# Fitting a nanobody to a BON domain

How does one binder satisfy exposed hydrocarbon, charged side chains and a polar backbone at once? Our target, the BON domain of an uncharacterized protein in the gshII 5' region of Anaplasma centrale, presents all three where a helical surface meets the edge of a strand.

The target sequence: DDAAILIKINKELFQHGIFSSITVRVSEGRVLLTGTVDSPDKRLKAERVAWQQSEVKEVVNEIAVDK

The starting nanobody: EVQLVESGGGLVQPGRSLTLSCAASGFTFDDNIMGWYRQAPGKQRELVAAINSDGTKYADSVKGRFTISRDNAKNSIYLQMNSLRPEDTALYYCALWGVVTLDLIVSNKIYWGQGTQVTVSS

Co-folded model of the target and the binder:
């Protein structure tokens, strides 16, 4: 369920304090991450959060890093 | 349709307090994130505080001075702003992280209120 995947990712992004700058899109278990963060560590964390969800088949990370 | 209506802004002297309110309609509070952003002239809009069913987050610049809360019965969130400083002067926006589906793609959508002005000046 793509909506359930998105909700779970948003909860984890909130827990890590990186939710506000990231847009999450989900279709058929494939997750696209976009937005802008201020460090490579935050970009990597968002990708890890997405992969941790059950039912995720693919993660495409298009988040930009802009200091 | 989702609507967010802010209130409570005004002109206050440094050190004083204000409470902002945001009444939401067109959705049901659940696991949605809601929060407050602010934008001072010439600066980018920045997150001030956010809340969901699990907890709260604050910008470092406001920790210990501002408190976000929610009242699910009134479908509202609040920002209690204490010890106000001139640098807190900004247009404060209520925000809701919604979920929409378009063409079988499920995505985030942030809904914004129109903003309420807070001015802290001697």
């Amino acid at each position: 369920d793509d909506a359930a995947i998105l909700i779970k990712i948003n909860k984890e992004l909130f827990q890590h304090g990186i939710f506000s700058s990231i847009t999450v899109r989900v279709s058929e278990g494939r997750v696209l991450l976009t937005g802008t963060v201020d460090s490579p560590d935050k970009r990597l964390k968002a990708e890890r959060v997405a992969w941790q969800q059950s039912e995720v088949k693919e993660v495409v990370n298009e988040i930009a890093v802009d200091k | 349709e989702v609507q967010l209506v802010e209130s409570g802004g005004g002109l206050v002297q440094p050190g004083r307090s204000l409470t902002l309110s945001c009444a939401a309609s067109g959705f049901t509070f659940d696991d949605n994130i809601m929060g407050w952003y602010r934008q001072a002239p010439g600066k980018q809009r920045e997150l001030v505080a956010a809340i969901n069913s699990d907890g709260t987050k604050y910008a470092d610049s406001v920790k210990g001075r501002f408190t976000i809360s929610r009242d699910n019965a009134k479908n509202s969130i609040y920002l209690q702003m204490n010890s106000l400083r001139p640098e807190d002067t900004a247009l404060y926006y209520c925000a809701l992280w919604g979920v929409v589906t378009l063409d079988l793609i499920v995505s985030n959508k942030i809904y914004w209120g129109q903003g309420t002005q807070v001015t802290v000046s001697s």

All structures and changes in binding here come from computation, not measurement. Numbering runs sequentially along each chain rather than by an antibody scheme.

At the start, the binder's CDR3 loop forms backbone hydrogen bonds with the target strand at V24, V26 and S27, and covers helical L6. Its CDR1 and CDR2 loops gather around target K11, F14, Q15 and F19. Each step makes replacements in the best design so far, the incumbent.

## Along the target strand

Problem 1. How does L104→G fare against the starting design?

Solution. It is predicted to fare better and becomes the incumbent. This CDR3 position hydrogen-bonds to target S27 through its backbone with either residue, so the contacts do not explain the gain. Perhaps glycine lets the loop bend more comfortably.

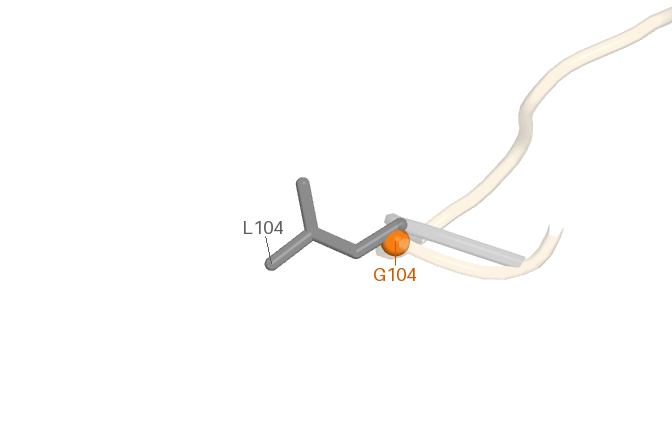
L104→G is shown with the old side chain gray and the new residue orange; target residues, blue in other close-ups, are too distant to appear. Here and below, any dashes link polar atoms that lie close in one sampled model; the text counts only contacts that most of the models share.

Problem 2. Does N52→I/S107→E/N108→Y enhance affinity over the incumbent?

Solution. Yes, predicted affinity is slightly enhanced, and all three replacements carry forward. In CDR2, I52 keeps the contact with target F14 and adds K11. In CDR3, E107 turns simple contact with target R25 into a salt bridge. Y108 trades hydrogen bonds to target N10 and V24 for packing against L6, N10 and F19.

Elsewhere, binder A50 shifts from target F19 to F14 and V99 reaches I7, while L47 leaves F19 and D54 loses its bond to Q15. No single replacement can claim the credit.

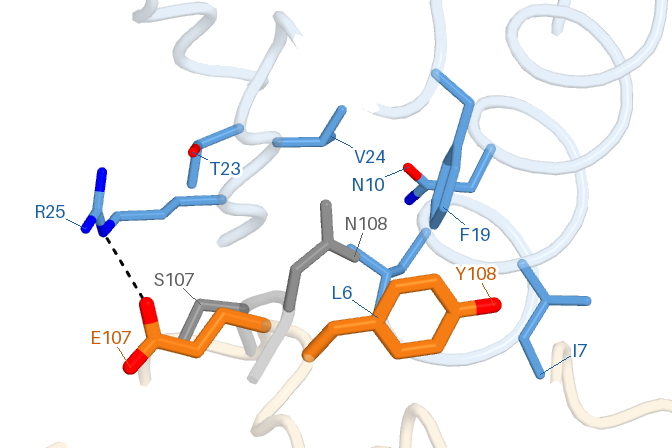
N108→Y and S107→E are shown with target L6, N10, F19, V24 and R25.

## CDR2 against the helix

Problem 3. Is the K57→R variant a tighter or a looser binder than the incumbent?

Solution. Neither; predicted affinity is comparable, and K57 stays. Lysine rests against target F14. Arginine also reaches Q15 and G17 and hydrogen-bonds to the backbone of F14 and Q15. Polar groups must shed water to pair up, which may cancel the benefit.

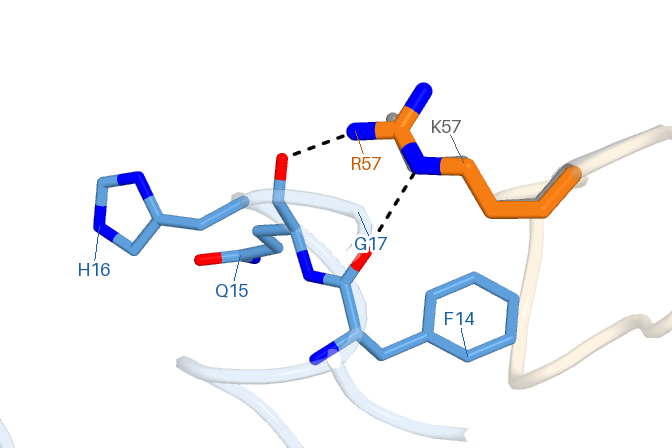
K57→R is shown beside target F14, Q15, H16 and G17.

Problem 4. What does I52→N/K57→R/Y108→N do to affinity?

Solution. It lowers predicted affinity, so the incumbent stands. R57 again bonds to the target backbone, and N108 recovers its bonds to N10 and V24. But position 52 loses target K11, and the tyrosine ring no longer covers L6 and F19. Since K57→R alone is neutral, suspicion falls on the two asparagines.

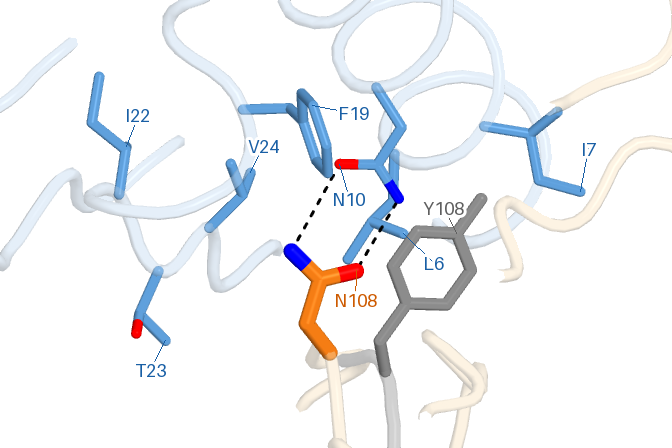
Y108→N is shown among target L6, N10, F19 and V24.

Problem 5. What happens to binding if we go with I52→M?

Solution. Computed binding is roughly unchanged, and we keep I52. Both side chains lie against target K11 and F14, and binder D54 regains its bond to Q15 without evident benefit. Either shape seems to fit here.

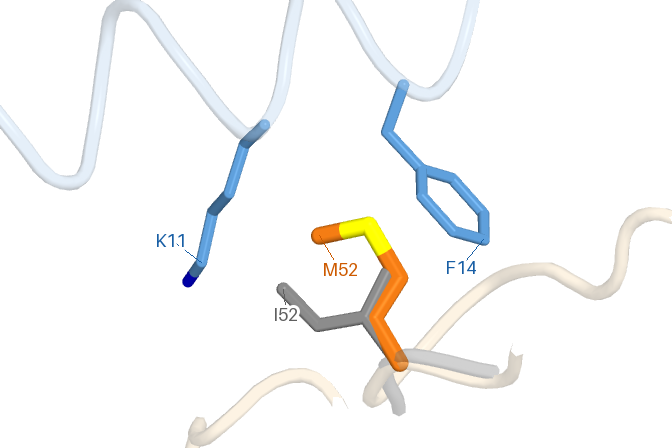
I52→M is shown with target K11 and F14.

## Around the target's phenylalanines

Problem 6. How does W97→N fare compared with the incumbent?

Solution. It is predicted to fare about equally, so W97 remains. This CDR3 tryptophan touches target F19, whereas asparagine finds no lasting partner. Binder Y108 also leaves F19, but L47 and A50 move onto it, possibly compensating.

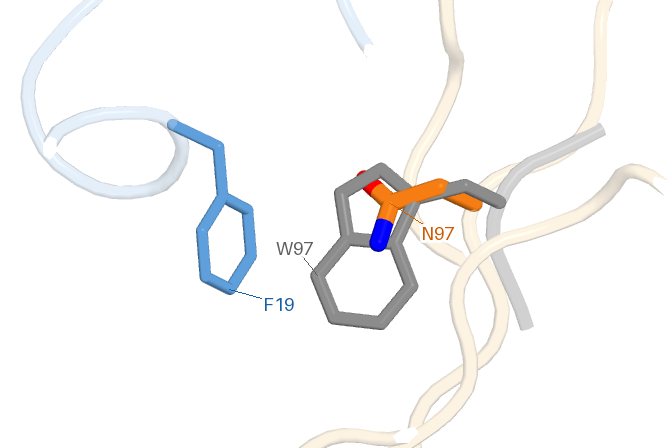
W97→N is shown near target F19.

Problem 7. Does W97→E enhance affinity?

Solution. No, predicted affinity is diminished, and the replacement is dropped. Glutamate exchanges the contact with target F19 for a hydrogen bond to N10. Binder L47 and A50 again cover F19, but A50 loses target F14, V99 loses I7 and Y108 loses L6. Since neutral asparagine is tolerated, the cost may lie in placing a charge beside a hydrophobic patch.

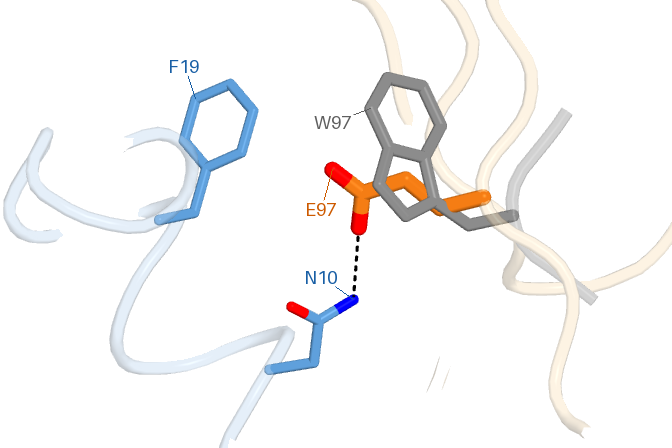
W97→E is shown with target N10 and F19.

Problem 8. Does I52→N/K57→Y/Y108→N make a tighter or a looser binder?

Solution. Looser, by prediction, so the incumbent holds. Y57 touches target F14 and G17, and N108 hydrogen-bonds to N10, I22 and V24. Against that, position 52 loses target K11, position 108 loses L6 and F19, and G104 loses its bond to S27. The same two asparagines appear in step 4, suggesting that these hydrogen bonds do not repay the lost packing.

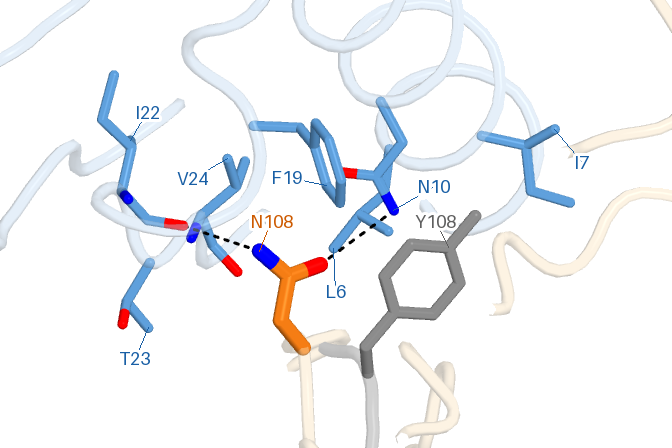
Y108→N is shown with target L6, N10, F19, I22 and V24.

Problem 9. What does I52→W/K57→W/V106→Y do to affinity?

Solution. It lowers modelled affinity, and none of the three is kept. W52 adds target Q15, and W57 moves from F14 to F19, which binder I33, W97 and Y108 all leave. In CDR3, Y106 retains target D2, A3 and the backbone bond to V26 but loses L6. The large rings may crowd their neighbours, though we cannot blame any one.

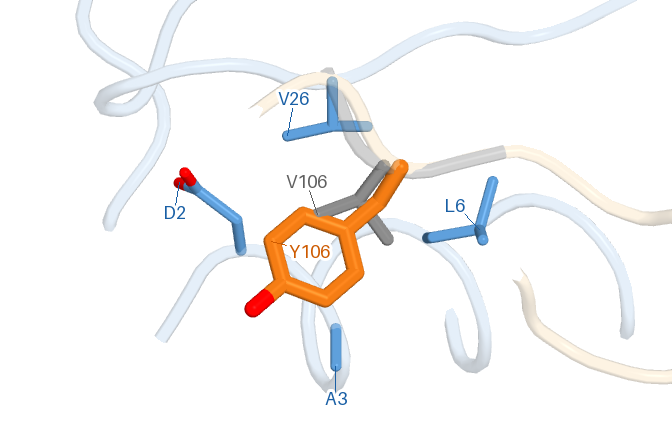
V106→Y is shown beside target D2, A3, L6 and V26.

Problem 10. What happens to binding with A50→M?

Solution. Predicted binding improves, giving a new incumbent. Alanine at this CDR2 position touches only target F14, while methionine spans F14 and F19. Its long, flexible, nonpolar side chain plausibly fills the space between the rings, outweighing binder I33's lost contact with F14.

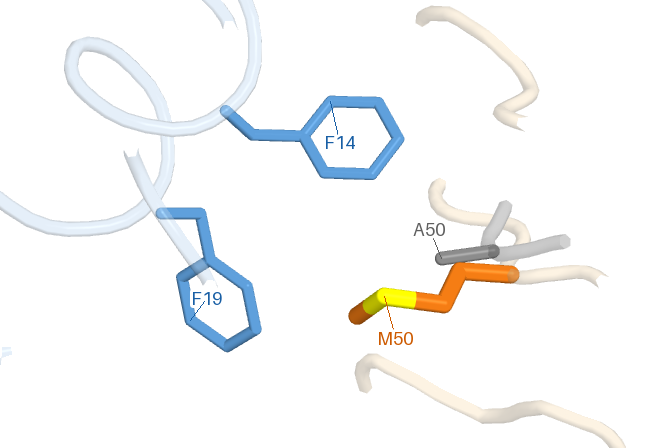
A50→M is shown with target F14 and F19.

Problem 11. How does I52→N fare against this incumbent?

Solution. About equally in the prediction, so I52 stays. Asparagine keeps target F14 and loses K11, while binder S53 gains a hydrogen bond to K11 and I33 returns to F14. This points toward Y108→N as the liability in steps 4 and 8, although those designs lack M50, so the comparison is imperfect.

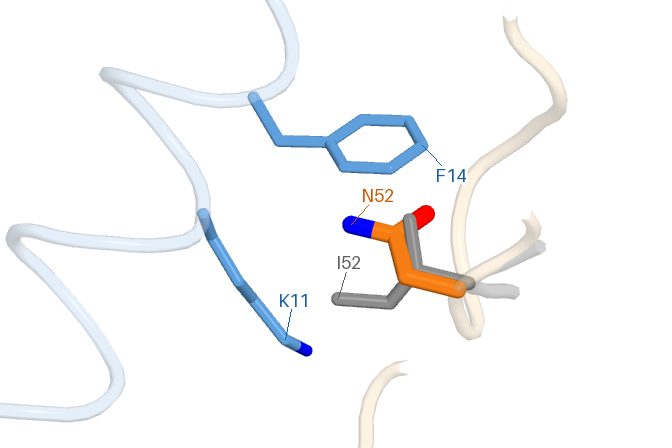
I52→N is shown next to target K11 and F14.

## The side chains of CDR3 and CDR1

Problem 12. Does E107→L show enhanced affinity over the incumbent?

Solution. No, computed affinity is comparable, and E107 is retained. The salt bridge to target R25 disappears, and leucine only grazes L6, V24 and R25, while binder D31 picks up K11. The bridge appears dispensable, as ion pairs exposed to water often are.

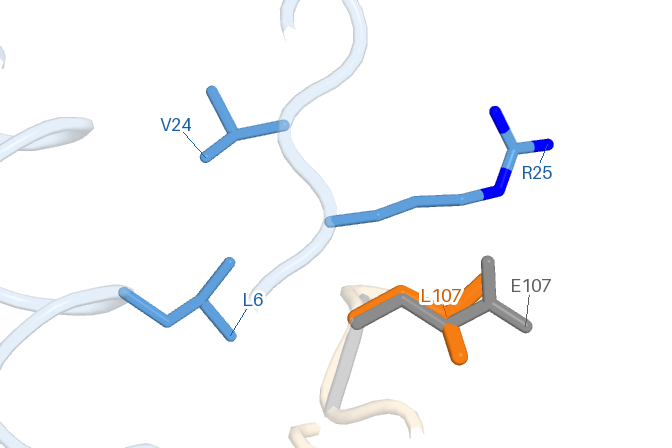
E107→L is shown with target L6, V24 and R25.

Problem 13. Is the W97→L variant tighter or looser?

Solution. It is predicted to be looser, so we keep tryptophan. Leucine still touches target F19, but binder Y108 no longer does. Yet W97→N loses both contacts without penalty, so the contacts do not explain this result. The arrival of M50 since then may change what fits.

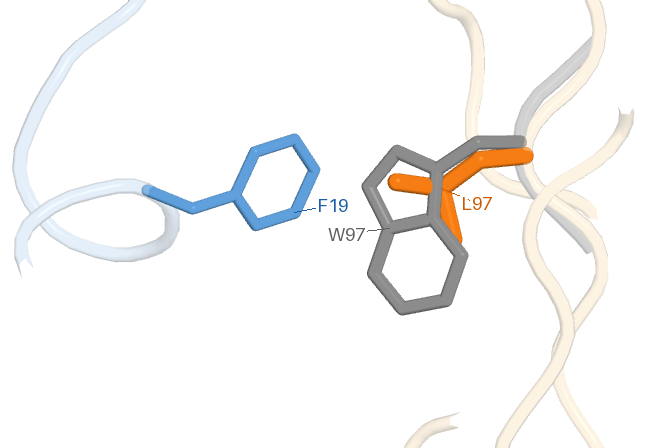
W97→L is shown beside target F19.

Problem 14. What does D31→Y do to affinity?

Solution. Nothing meaningful; predicted affinity holds steady, and D31 stays. This CDR1 aspartate has no persistent target partner in the incumbent. Tyrosine reaches target I7, but binder Y108 slips off F19, perhaps an even trade.

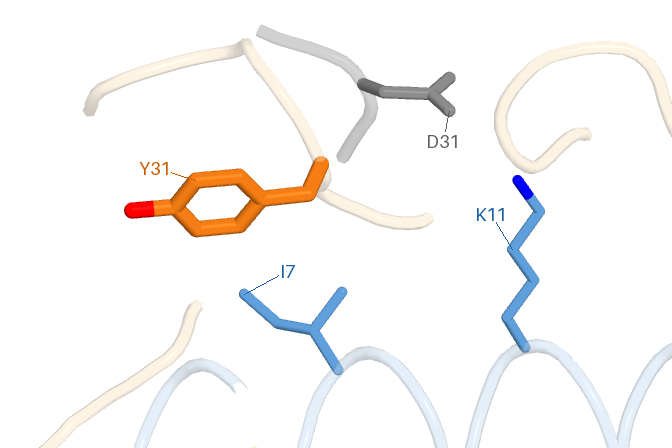
D31→Y is shown near target I7 and K11.

Problem 15. What happens to binding if we go with V99→W?

Solution. Predicted binding gets far weaker, and valine is kept. In CDR3, V99 sits against target L6 and I7. Tryptophan touches both and adds A3, but binder Y108 loses L6. The likely trouble is too much bulk in a snug space, disturbing the loop's fit against the helix.

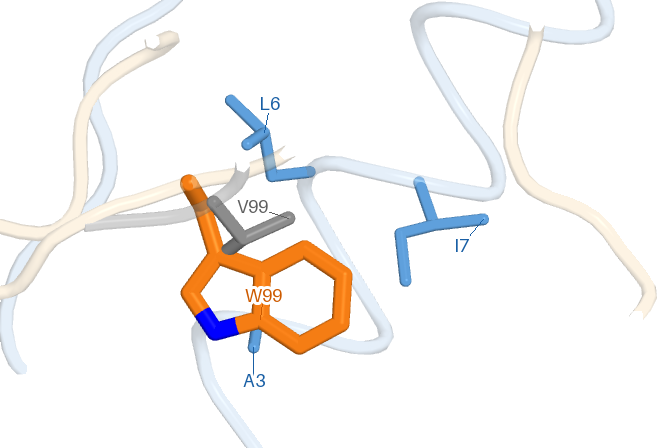
V99→W is shown with target A3, L6 and I7.

## The whole interface

The best design comes from step 10 and carries A50→M/N52→I/L104→G/S107→E/N108→Y. It is predicted to bind far better than the start, with moderate confidence in the modelled interface.

Its sequence: EVQLVESGGGLVQPGRSLTLSCAASGFTFDDNIMGWYRQAPGKQRELVAMIISDGTKYADSVKGRFTISRDNAKNSIYLQMNSLRPEDTALYYCALWGVVTLDGIVEYKIYWGQGTQVTVSS

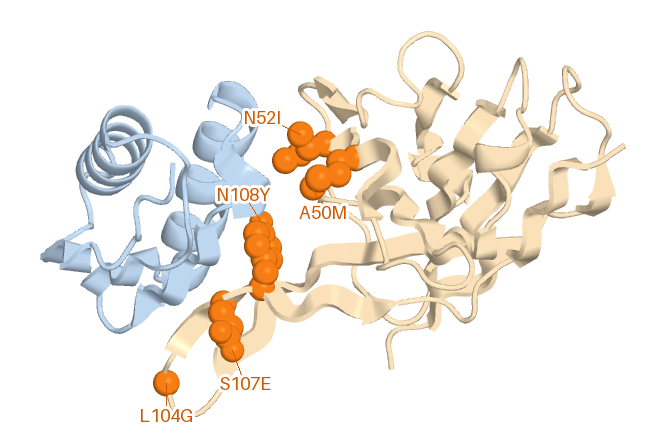
The final complex is shown with the target pale blue, the binder pale orange and the side chains that differ from the start as orange spheres.

So what does this target want? The predictions favor well-fitted hydrophobic cover. That means methionine at binder position 50 across target F14 and F19, compact valine at 99 against L6 and I7, and probably tyrosine at 108 over L6, N10 and F19. Tryptophan suits position 97, although asparagine is tolerated in an earlier design. Along the target strand, the predictions favor glycine at 104, with backbone bonds from G104 to target S27 and from V106 to target V26.

Binder positions 31, 52, 57 and 107 each tolerate the single replacements tried, and extra hydrogen bonds bring no dependable gain. The predictions argue against tryptophan at 99, glutamate or leucine at 97, and large rings at 52, 57 and 106 together.